The binder, an antibody Fv, covers a helix on ketopantoate reductase (PanE/ApbA) from Lactobacillales, along with the neighboring strands and loops. The target sequence may represent just one domain of the enzyme.

Target: MRTLSYTVLGSGAMGLRFGLLLKEHLKAQVDFIDTWQEQVDTIQKQGDVYQSRDGKNRHLVPIDIYLPENYSGKPDVLIIFDK

Starting design: VH: EVKLEESGGGLVQPGRSMKLSCVASGFSISKGWMNWVRQSPEKGLEWIAQILTKSRKYETYYSDSVKGRFTISRDDSKSSVYLQMKNLRSEDMGIYYCTWTRLGESNWGQGTSVTVSS VL: DVVMTQTPLSLPVSLGDQASISCRSSQSLDYNYFGAFLHWYLQKPGQSPKLLIHRVDVRQSGVPDRFSGSGSGTDFTLKISRVEAEDLGVYFCSQDTHKPDTFGGGTKLELK

Folding the sequences together gives this model.
């Protein structure tokens, strides 16, 4: 059975959280796209931190994020988070 | 083993030029932001210059203290980063570190010493 | 530029002591829902700085759990629960919430 690939449009709090849950729990391949250059830069530099619901597990999570002009993927699932 | 190694430092007279090199081994620099940071007794750690990735068109940024005198560049195919320093001043003296930053990780080289003396 | 002030400048300890190092910034380091981009480095004698803690409290790989960070806004603390000989050196805080990136002046952790 093939693992689905996801592309998430939007890297606000909800978009990042949803994509991290896909990576952590489904072991999915997840890419993020955002038009907001400052946000893309911030995440590419800083990464993101996964935190479990009980708050006991915090760790850095690799994030694949792109401006639209730098993305050439063809995902199985496209998810859109509005600002 | 992951490593950044600076070279090219040494003694230089005020007003002269010097070029520093930094070579990475054991990892790819291509998706990370590269910086130069210097350390001196007088000013401590001081960020100097930054060059972004290919996807950010290798855009560069400089501290005000070096803007117009220093040029950062990179060659990802050679795993290398450079700092061209022109019109050196006594306040530029210090240990220069090459750094790589990506996704919350940071690699620093061992540093190369720059001494500016008349 | 954001000024980063560390206290104390020197922290003499005995092995096994708890150590606490303060870092205060001239502006809030909080960056929207990410929290603060405040980081801690350790520079051992004769070595370059090494990143110890990212974003206030996230330990880098290989950093023992006796190191912990806390704080928000303008006030941050690094704690070492039981100092070991390998922990001696100079600790720096840094911020990259605001351009340019700036560093604290350092705190030297040394034996009494």
């Amino acid at each position: 059975m093939r693992t689905l690939s996801y592309t998430v449009l939007g890297s606000g709090a909800m978009g990042l959280r949803f994509g991290l849950l896909l990576k952590e729990h489904l072991k999915a391949q997840v890419d993020f796209i955002d038009t907001w250059q400052e946000q893309v830069d911030t995440i590419q530099k800083q990464g993101d931190v996964y935190q479990s619901r009980d708050g006991k597990n915090r760790h850095l999570v690799p994030i694949d994020i792109y401006l639209p002009e730098n993305y050439s993927g063809k995902p199985d699932v496209l998810i859109i988070f509005d600002k | 083993e992951v490593k950044l190694e600076e070279s090219g430092g040494g003694l230089v007279q005020p007003g002269r030029s010097m070029k520093l090199s930094c070579v990475a081994s054991g990892f790819s620099i291509s998706k990370g932001w590269m910086n130069w940071v210097r350390q001196s007794p007088e000013k401590g750690l001081e960020w100097i210059a930054q060059i972004l990735t290919k996807s950010r068109k290798y855009e560069t940024y400089y501290s005000d203290s070096v803007k117009g005198r220093f040029t950062i560049s990179r060659d990802d195919s050679k795993s290398s980063v450079y700092l061209q320093m022109k019109n050196l001043r006594s306040e530029d003296m210090g240990i220069y570190y090459c750094t790589w930053t990506r996704l919350g990780e940071s690699n620093w080289g061992q540093g190369t010493s720059v001494t500016v003396s008349s | 530029d954001v000024v980063m002030t560390q206290t104390p400048l020197s922290l003499p300890v005995s092995l096994g002591d708890q150590a606490s190092i303060s870092c205060r910034s001239s502006q809030s380091l909080d960056y929207n829902y990410f929290g603060a981009f405040l980081h801690w480095y350790l520079q051992k004698p004769g070595q370059s700085p090494k990143l110890l803690i990212h974003r206030v409290d996230v330990r880098q790989s290989g950093v023992p759990d006796r190191f912990s960070g806390s704080g928000s806004g303008t006030d941050f603390t690094l704690k070492i629960s039981r100092v070991e000989a390998e922990d001696l050196g100079v600790y720096f805080c840094s911020q990259d919430t605001h351009k340019p990136d700036t560093f604290g002046g350092g705190t030297k952790l040394e034996l009494k």

All structures and binding effects here are model predictions, and experiments might show something different.

Numbering runs sequentially along each chain, without a standard antibody scheme. Binder residues are marked heavy-chain or light-chain, and unmarked residues belong to the target. Each step is compared with the baseline, the best design up to that point.

## Step 1: Heavy-chain S55E and T101I

Heavy-chain S55, in CDR-H2, grazes target N70, and heavy-chain T101, in CDR-H3, packs against K45. Do S55E and T101I together help, hurt or leave binding unchanged?

Result: They are predicted to help, and both enter the baseline. The longer glutamate hydrogen-bonds to Q44 and N70, while isoleucine keeps the K45 contact. Added polar reach and a more hydrophobic neighbor for the lysine's carbon chain could each contribute.

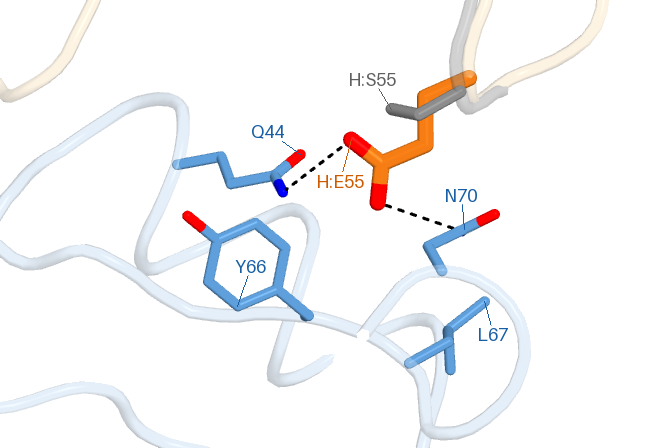
Heavy-chain S55E near target Q44, Y66 and N70, with the old side chain gray, the new one orange and target residues blue. Throughout, dashed lines are the polar contacts of just the one model drawn; the text counts only contacts that most of the models share.

## Step 2: Heavy-chain L103F and light-chain Y33A

Heavy-chain L103 pairs its backbone with Q44 and K45 and rests against Q44, G47, P62 and I63. Light-chain Y33, in CDR-L1, lies on G12, A13 and L16 and hydrogen-bonds to Q39 and the S11 backbone. What is the expected effect of L103F with Y33A?

Result: Binding is expected to diminish. Phenylalanine keeps the leucine's contacts, but alanine makes no steady ones. Losing the tyrosine is the likelier cause, though the pair leaves that open.

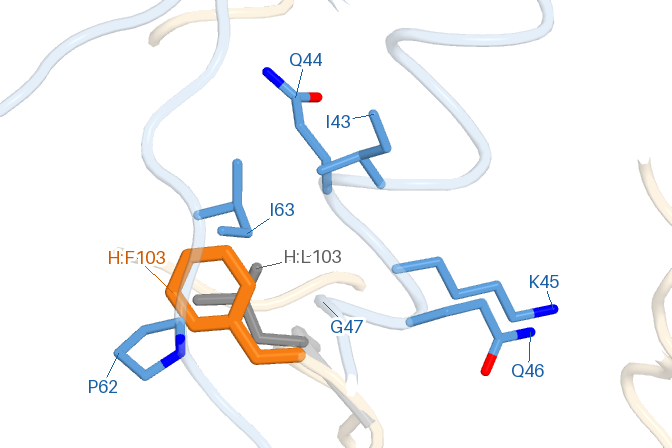
Heavy-chain L103F beside target Q44, K45, G47, P62 and I63.

## Step 3: Heavy-chain L103N

Heavy-chain L103 sits between the end of the target helix and the P62–I63 loop. Does L103N make this a better binder?

Result: Yes, by prediction, and it is carried forward. Asparagine keeps the backbone pairing and most of the packing, and adds a hydrogen bond to the I63 backbone. Its amide probably satisfies a polar group that leucine cannot.

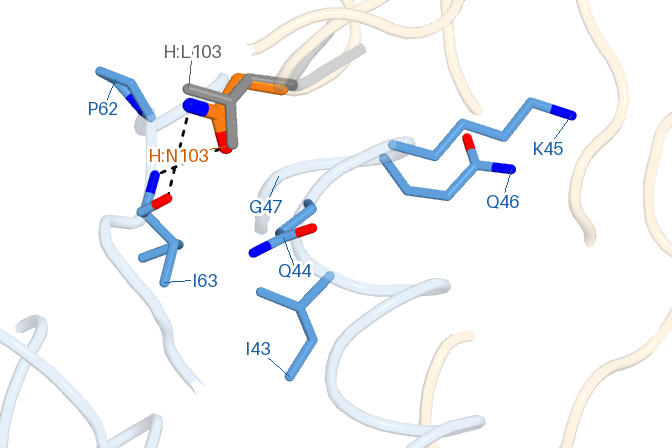
Heavy-chain L103N beside target Q44, K45, G47, P62 and I63.

## Step 4: Heavy-chain R102G, light-chain Y33F and Q60M

Heavy-chain R102 forms a salt bridge with D64. Light-chain Y33 packs and hydrogen-bonds around S11–L16 and Q39, and light-chain Q60, in CDR-L2, brushes L60. Are R102G, Y33F and Q60M an upgrade or a downgrade?

Result: A predicted upgrade, and all three join the baseline. Glycine gives up the salt bridge, phenylalanine stays on G12, A13 and L16 without the hydrogen bonds, and methionine settles against L60. Nonpolar packing may outweigh the lost polar contacts, but no single mutation can be credited.

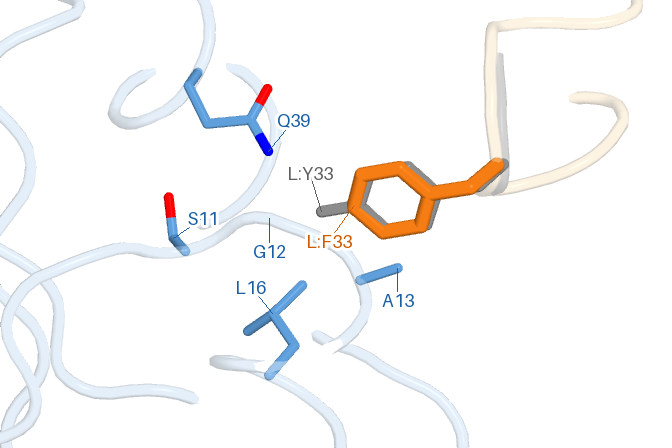
Light-chain Y33F near target S11, G12, A13, L16 and Q39.

## Step 5: Heavy-chain R56K

Heavy-chain R56, in CDR-H2, lies against Q37 and D41 and forms a salt bridge with the latter. Does R56K help, hurt or do neither?

Result: It is predicted to hurt. Lysine keeps the salt bridge but leaves Q37, suggesting that arginine's broad, flat end matters as well as its charge.

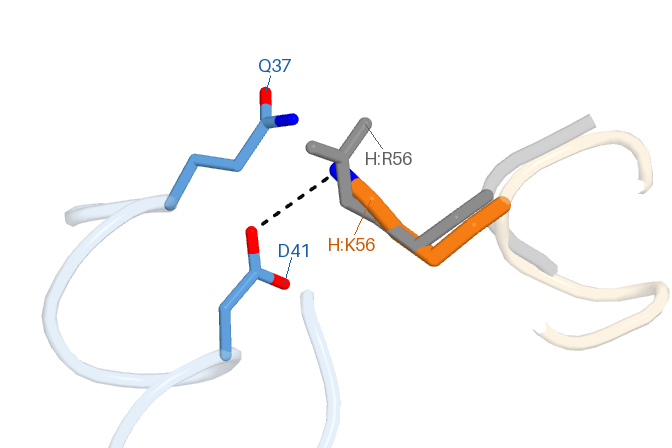
Heavy-chain R56K beside target Q37 and D41.

## Step 6: Light-chain F33L and F34L

Light-chain F33 covers G12, A13 and L16, while light-chain F34 covers L16, Q39, T42 and I43. What should F33L and F34L do to binding?

Result: They are expected to weaken it. Both leucines make only glancing contact. Although hydrophobic, they seem too small to fill the space the rings occupy.

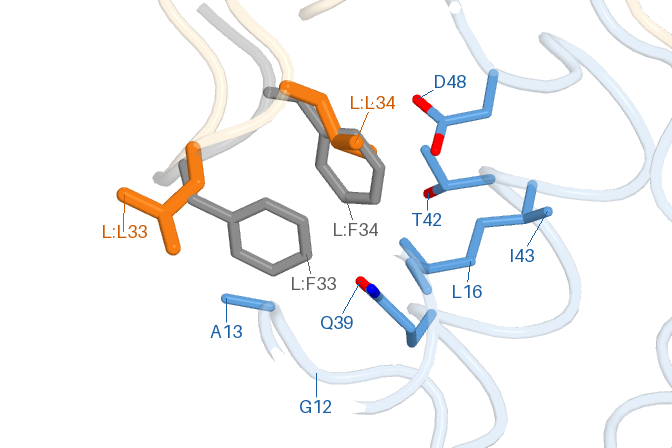
Light-chain F33L and F34L near target A13, L16, T42 and I43.

## Step 7: Heavy-chain S106H, light-chain F34G and F37I

Heavy-chain S106, in CDR-H3, has no steady target contact. In CDR-L1, light-chain F34 bridges L16 and the helix, and light-chain F37 rests on T42 and Q46. Do S106H, F34G and F37I make a better binder?

Result: No, a worse one is predicted. Histidine finds no lasting partner, glycine trades the ring's packing for a backbone hydrogen bond to R58, and isoleucine reaches only Q46. Light-chain R55 also loses its salt bridge with D48. Removing two rings probably accounts for much of the decline.

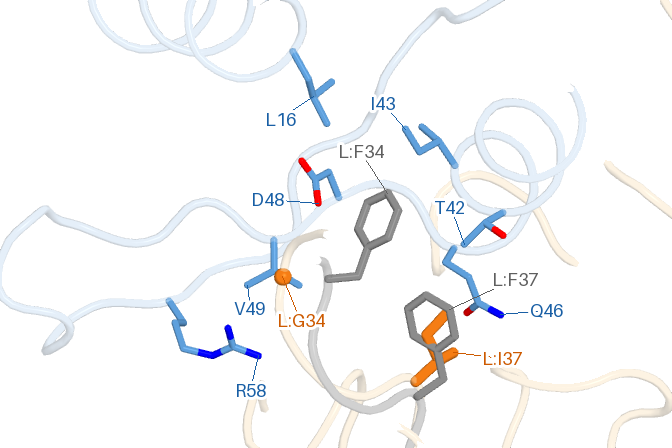
Light-chain F34G and F37I near target L16, T42, Q46 and R58.

## Step 8: Light-chain F37G

Light-chain F37 spans T42 and Q46, one helical turn apart. Is F37G an upgrade or a downgrade?

Result: A computed downgrade. Glycine holds neither residue, and nearby contacts rearrange, with light-chain R55 leaving V49. The ring likely both covers the helix and steadies its neighbors.

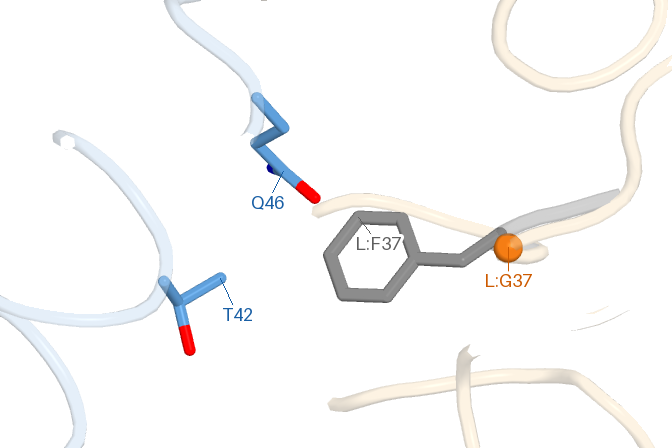
Light-chain F37G beside target T42 and Q46.

## Step 9: Light-chain R55Y

Light-chain R55, in CDR-L2, forms a salt bridge with D48 and leans on V49. Is R55Y helpful, harmful or neutral?

Result: Harmful, as modelled. Tyrosine retains the V49 contact but cannot form the salt bridge, so positive charge appears useful beside this acidic strand residue.

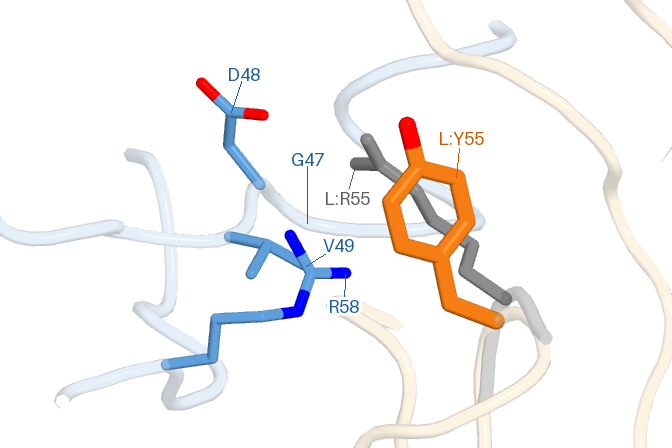
Light-chain R55Y near target D48 and V49.

## Step 10: Heavy-chain W33Y and light-chain D96Y

Heavy-chain W33, in CDR-H1, lies against D41 and K45. Light-chain D96, in CDR-L3, forms a salt bridge with K45 and a hydrogen bond with Q46. How are W33Y and D96Y expected to affect binding?

Result: They are expected to reduce it. The heavy-chain tyrosine reaches only K45, and the light-chain tyrosine touches K45 and Q46 without either polar bond. The smaller ring, the missing charge or both could be responsible.

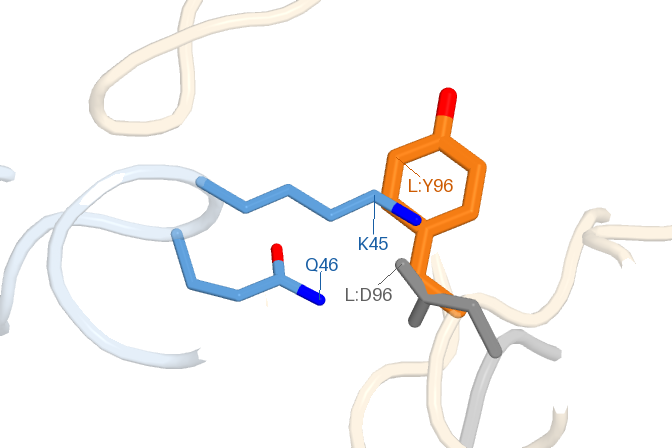
Light-chain D96Y beside target K45 and Q46.

## Step 11: Heavy-chain N103L

Heavy-chain N103 pairs with the Q44 and K45 backbone and hydrogen-bonds to the backbone of I63. Does restoring leucine with N103L make a better binder?

Result: No, the prediction is for a worse one. The pairing survives, but the I63 hydrogen bond and G47 contact disappear. This agrees with step 3 and supports a role for the amide.

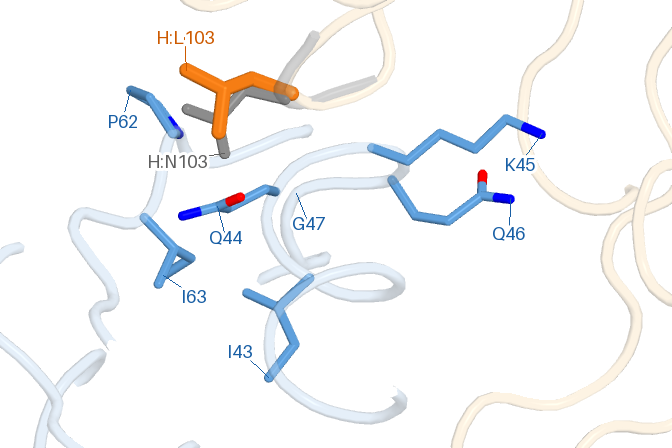
Heavy-chain N103L near target G47, P62 and I63.

## Step 12: Heavy-chain G102Y and light-chain F37L

Heavy-chain G102 only skims Q44 and K45, while light-chain F37 covers T42 and Q46. Are G102Y and F37L an upgrade or a downgrade?

Result: A predicted downgrade. Tyrosine gains little contact for its bulk, and leucine misses T42. Either mutation could contribute.

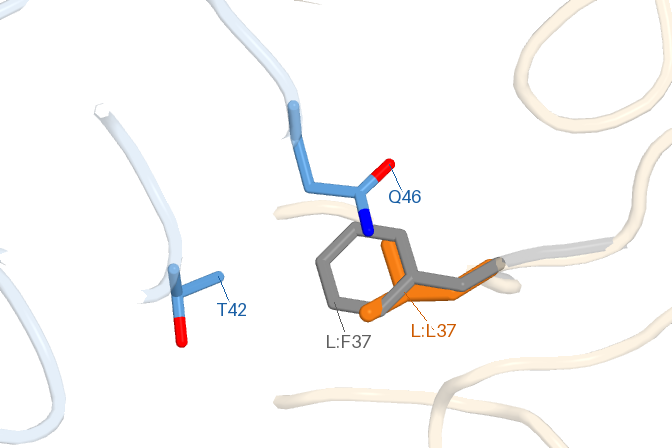
Light-chain F37L beside target T42 and Q46.

## Step 13: Light-chain F37L

Light-chain F37 rests on T42 and Q46 in the baseline. Does F37L on its own help, hurt or change nothing?

Result: It is predicted to hurt, even though light-chain Y31 and N32 gain hydrogen bonds to T42 and Q39. Leucine touches only Q46. Glycine, isoleucine and leucine all lose T42 here, which suggests that the ring's reach matters.

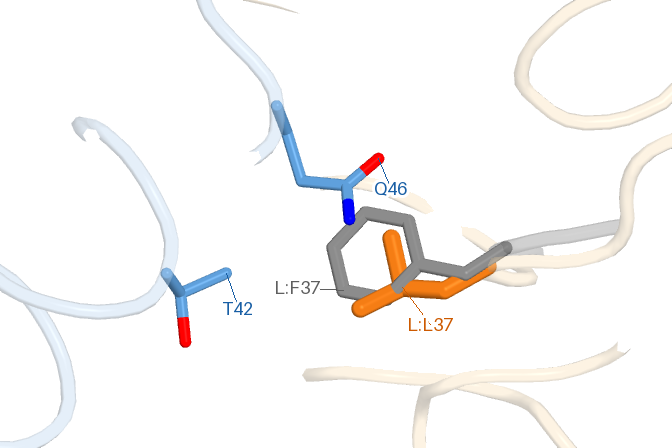
Light-chain F37L near target T42 and Q46.

## Step 14: Light-chain V58S

Light-chain V58, in CDR-L2, nestles against V49 and H59 on the target's strands. What effect is expected from V58S?

Result: Weaker binding is expected. Serine merely brushes V49 and R58, probably being too small and polar to replace valine's packing.

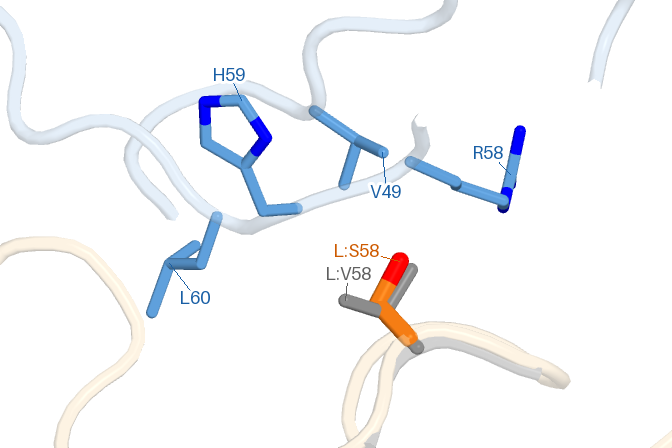
Light-chain V58S near target V49, R58 and H59.

## Step 15: Heavy-chain R56L, light-chain N32T and F34R

Heavy-chain R56 engages Q37 and D41. Light-chain N32 grazes Q39, and light-chain F34 covers L16, Q39, T42 and I43. Do R56L, N32T and F34R improve the binder?

Result: No, it is predicted to be far worse. Leucine touches D41 and Q44 but has no charge for a salt bridge, threonine makes no steady contact, and arginine keeps only I43. Losing an ion pair while putting charge on a largely nonpolar patch plausibly compounds the damage.

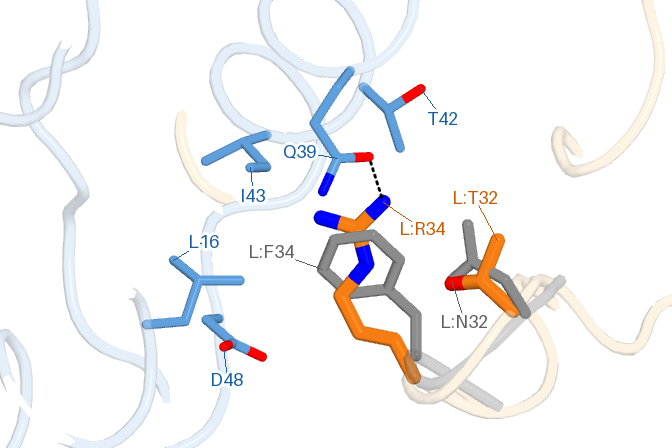
Light-chain F34R and N32T near target L16, Q39, T42 and I43.

## Step 16: Light-chain D101S

Light-chain D101, in CDR-L3, shares K45 with light-chain D96, each forming a salt bridge. Is D101S an upgrade or a downgrade?

Result: Neither, as the model shows a sideways move, and the baseline keeps aspartate. Serine hardly reaches K45, and light-chain D96 loses its hydrogen bond to Q46. The remaining salt bridge may be enough for this lysine.

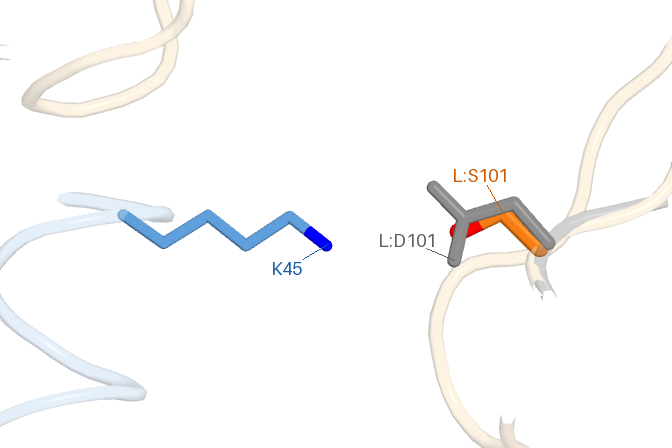
Light-chain D101S beside target K45.

## Step 17: Heavy-chain W33V and E105W, light-chain D96P

Heavy-chain W33 lies on D41 and K45, heavy-chain E105 rests against L60, and light-chain D96 holds K45 and Q46. Do W33V, E105W and D96P help, hurt or have no effect?

Result: They are predicted to hurt greatly. Valine loses steady contact, tryptophan only skims L60, proline just brushes Q46, and the binder shifts on the target. Removing two partners of K45 may loosen an anchor, though the individual effects cannot be separated.

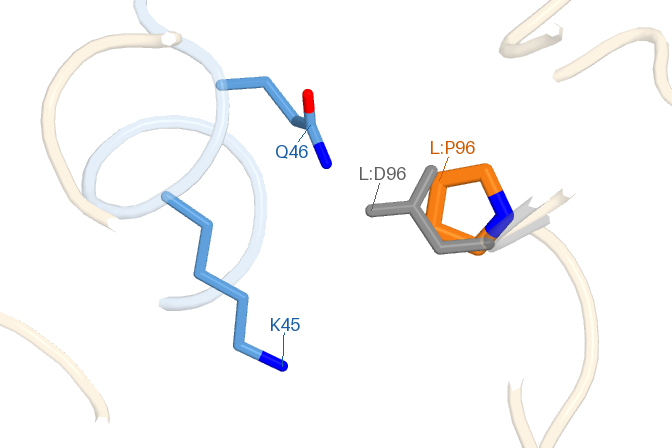
Light-chain D96P beside target K45 and Q46.

## What this target wants

The best design is the baseline from step 4, carrying heavy-chain S55E, T101I, R102G and L103N with light-chain Y33F and Q60M. It is predicted to bind far better than the start, with a confidently modelled interface.

Final design: VH: EVKLEESGGGLVQPGRSMKLSCVASGFSISKGWMNWVRQSPEKGLEWIAQILTKERKYETYYSDSVKGRFTISRDDSKSSVYLQMKNLRSEDMGIYYCTWIGNGESNWGQGTSVTVSS VL: DVVMTQTPLSLPVSLGDQASISCRSSQSLDYNFFGAFLHWYLQKPGQSPKLLIHRVDVRMSGVPDRFSGSGSGTDFTLKISRVEAEDLGVYFCSQDTHKPDTFGGGTKLELK

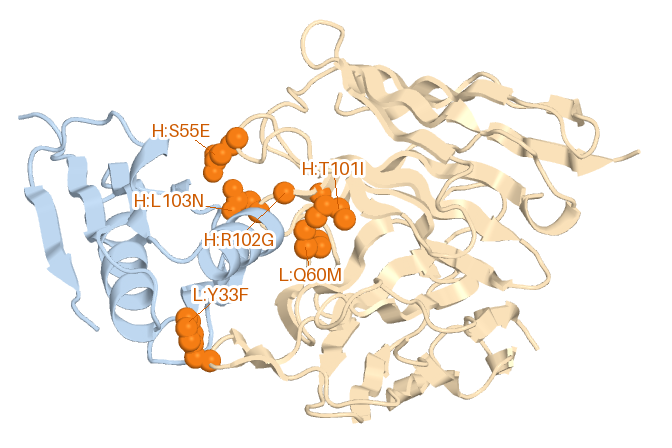
The final complex, with the target pale blue, the binder pale orange and side chains that differ from the start as orange spheres.

The predictions favor aromatic rings at light-chain 33, 34 and 37, covering G12, A13, L16 and the helix from Q39 to Q46. They favor arginine at heavy-chain 56 for D41 and at light-chain 55 for D48, and valine at light-chain 58 for V49.

At the helix end, they favor CDR-H3 backbone pairing, with asparagine at heavy-chain 103 reaching the I63 backbone. K45 appears best flanked by heavy-chain W33 and light-chain D96, though those two are only tested together, while the charge of light-chain D101 seems dispensable. Heavy-chain E55, I101 and G102 and light-chain F33 and M60 are supported only as parts of combinations.

The predictions argue against shrinking the CDR-L1 rings, replacing either arginine, or stripping K45 of several partners at once. Even conservative swaps such as arginine to lysine or phenylalanine to leucine are expected to weaken binding at these positions.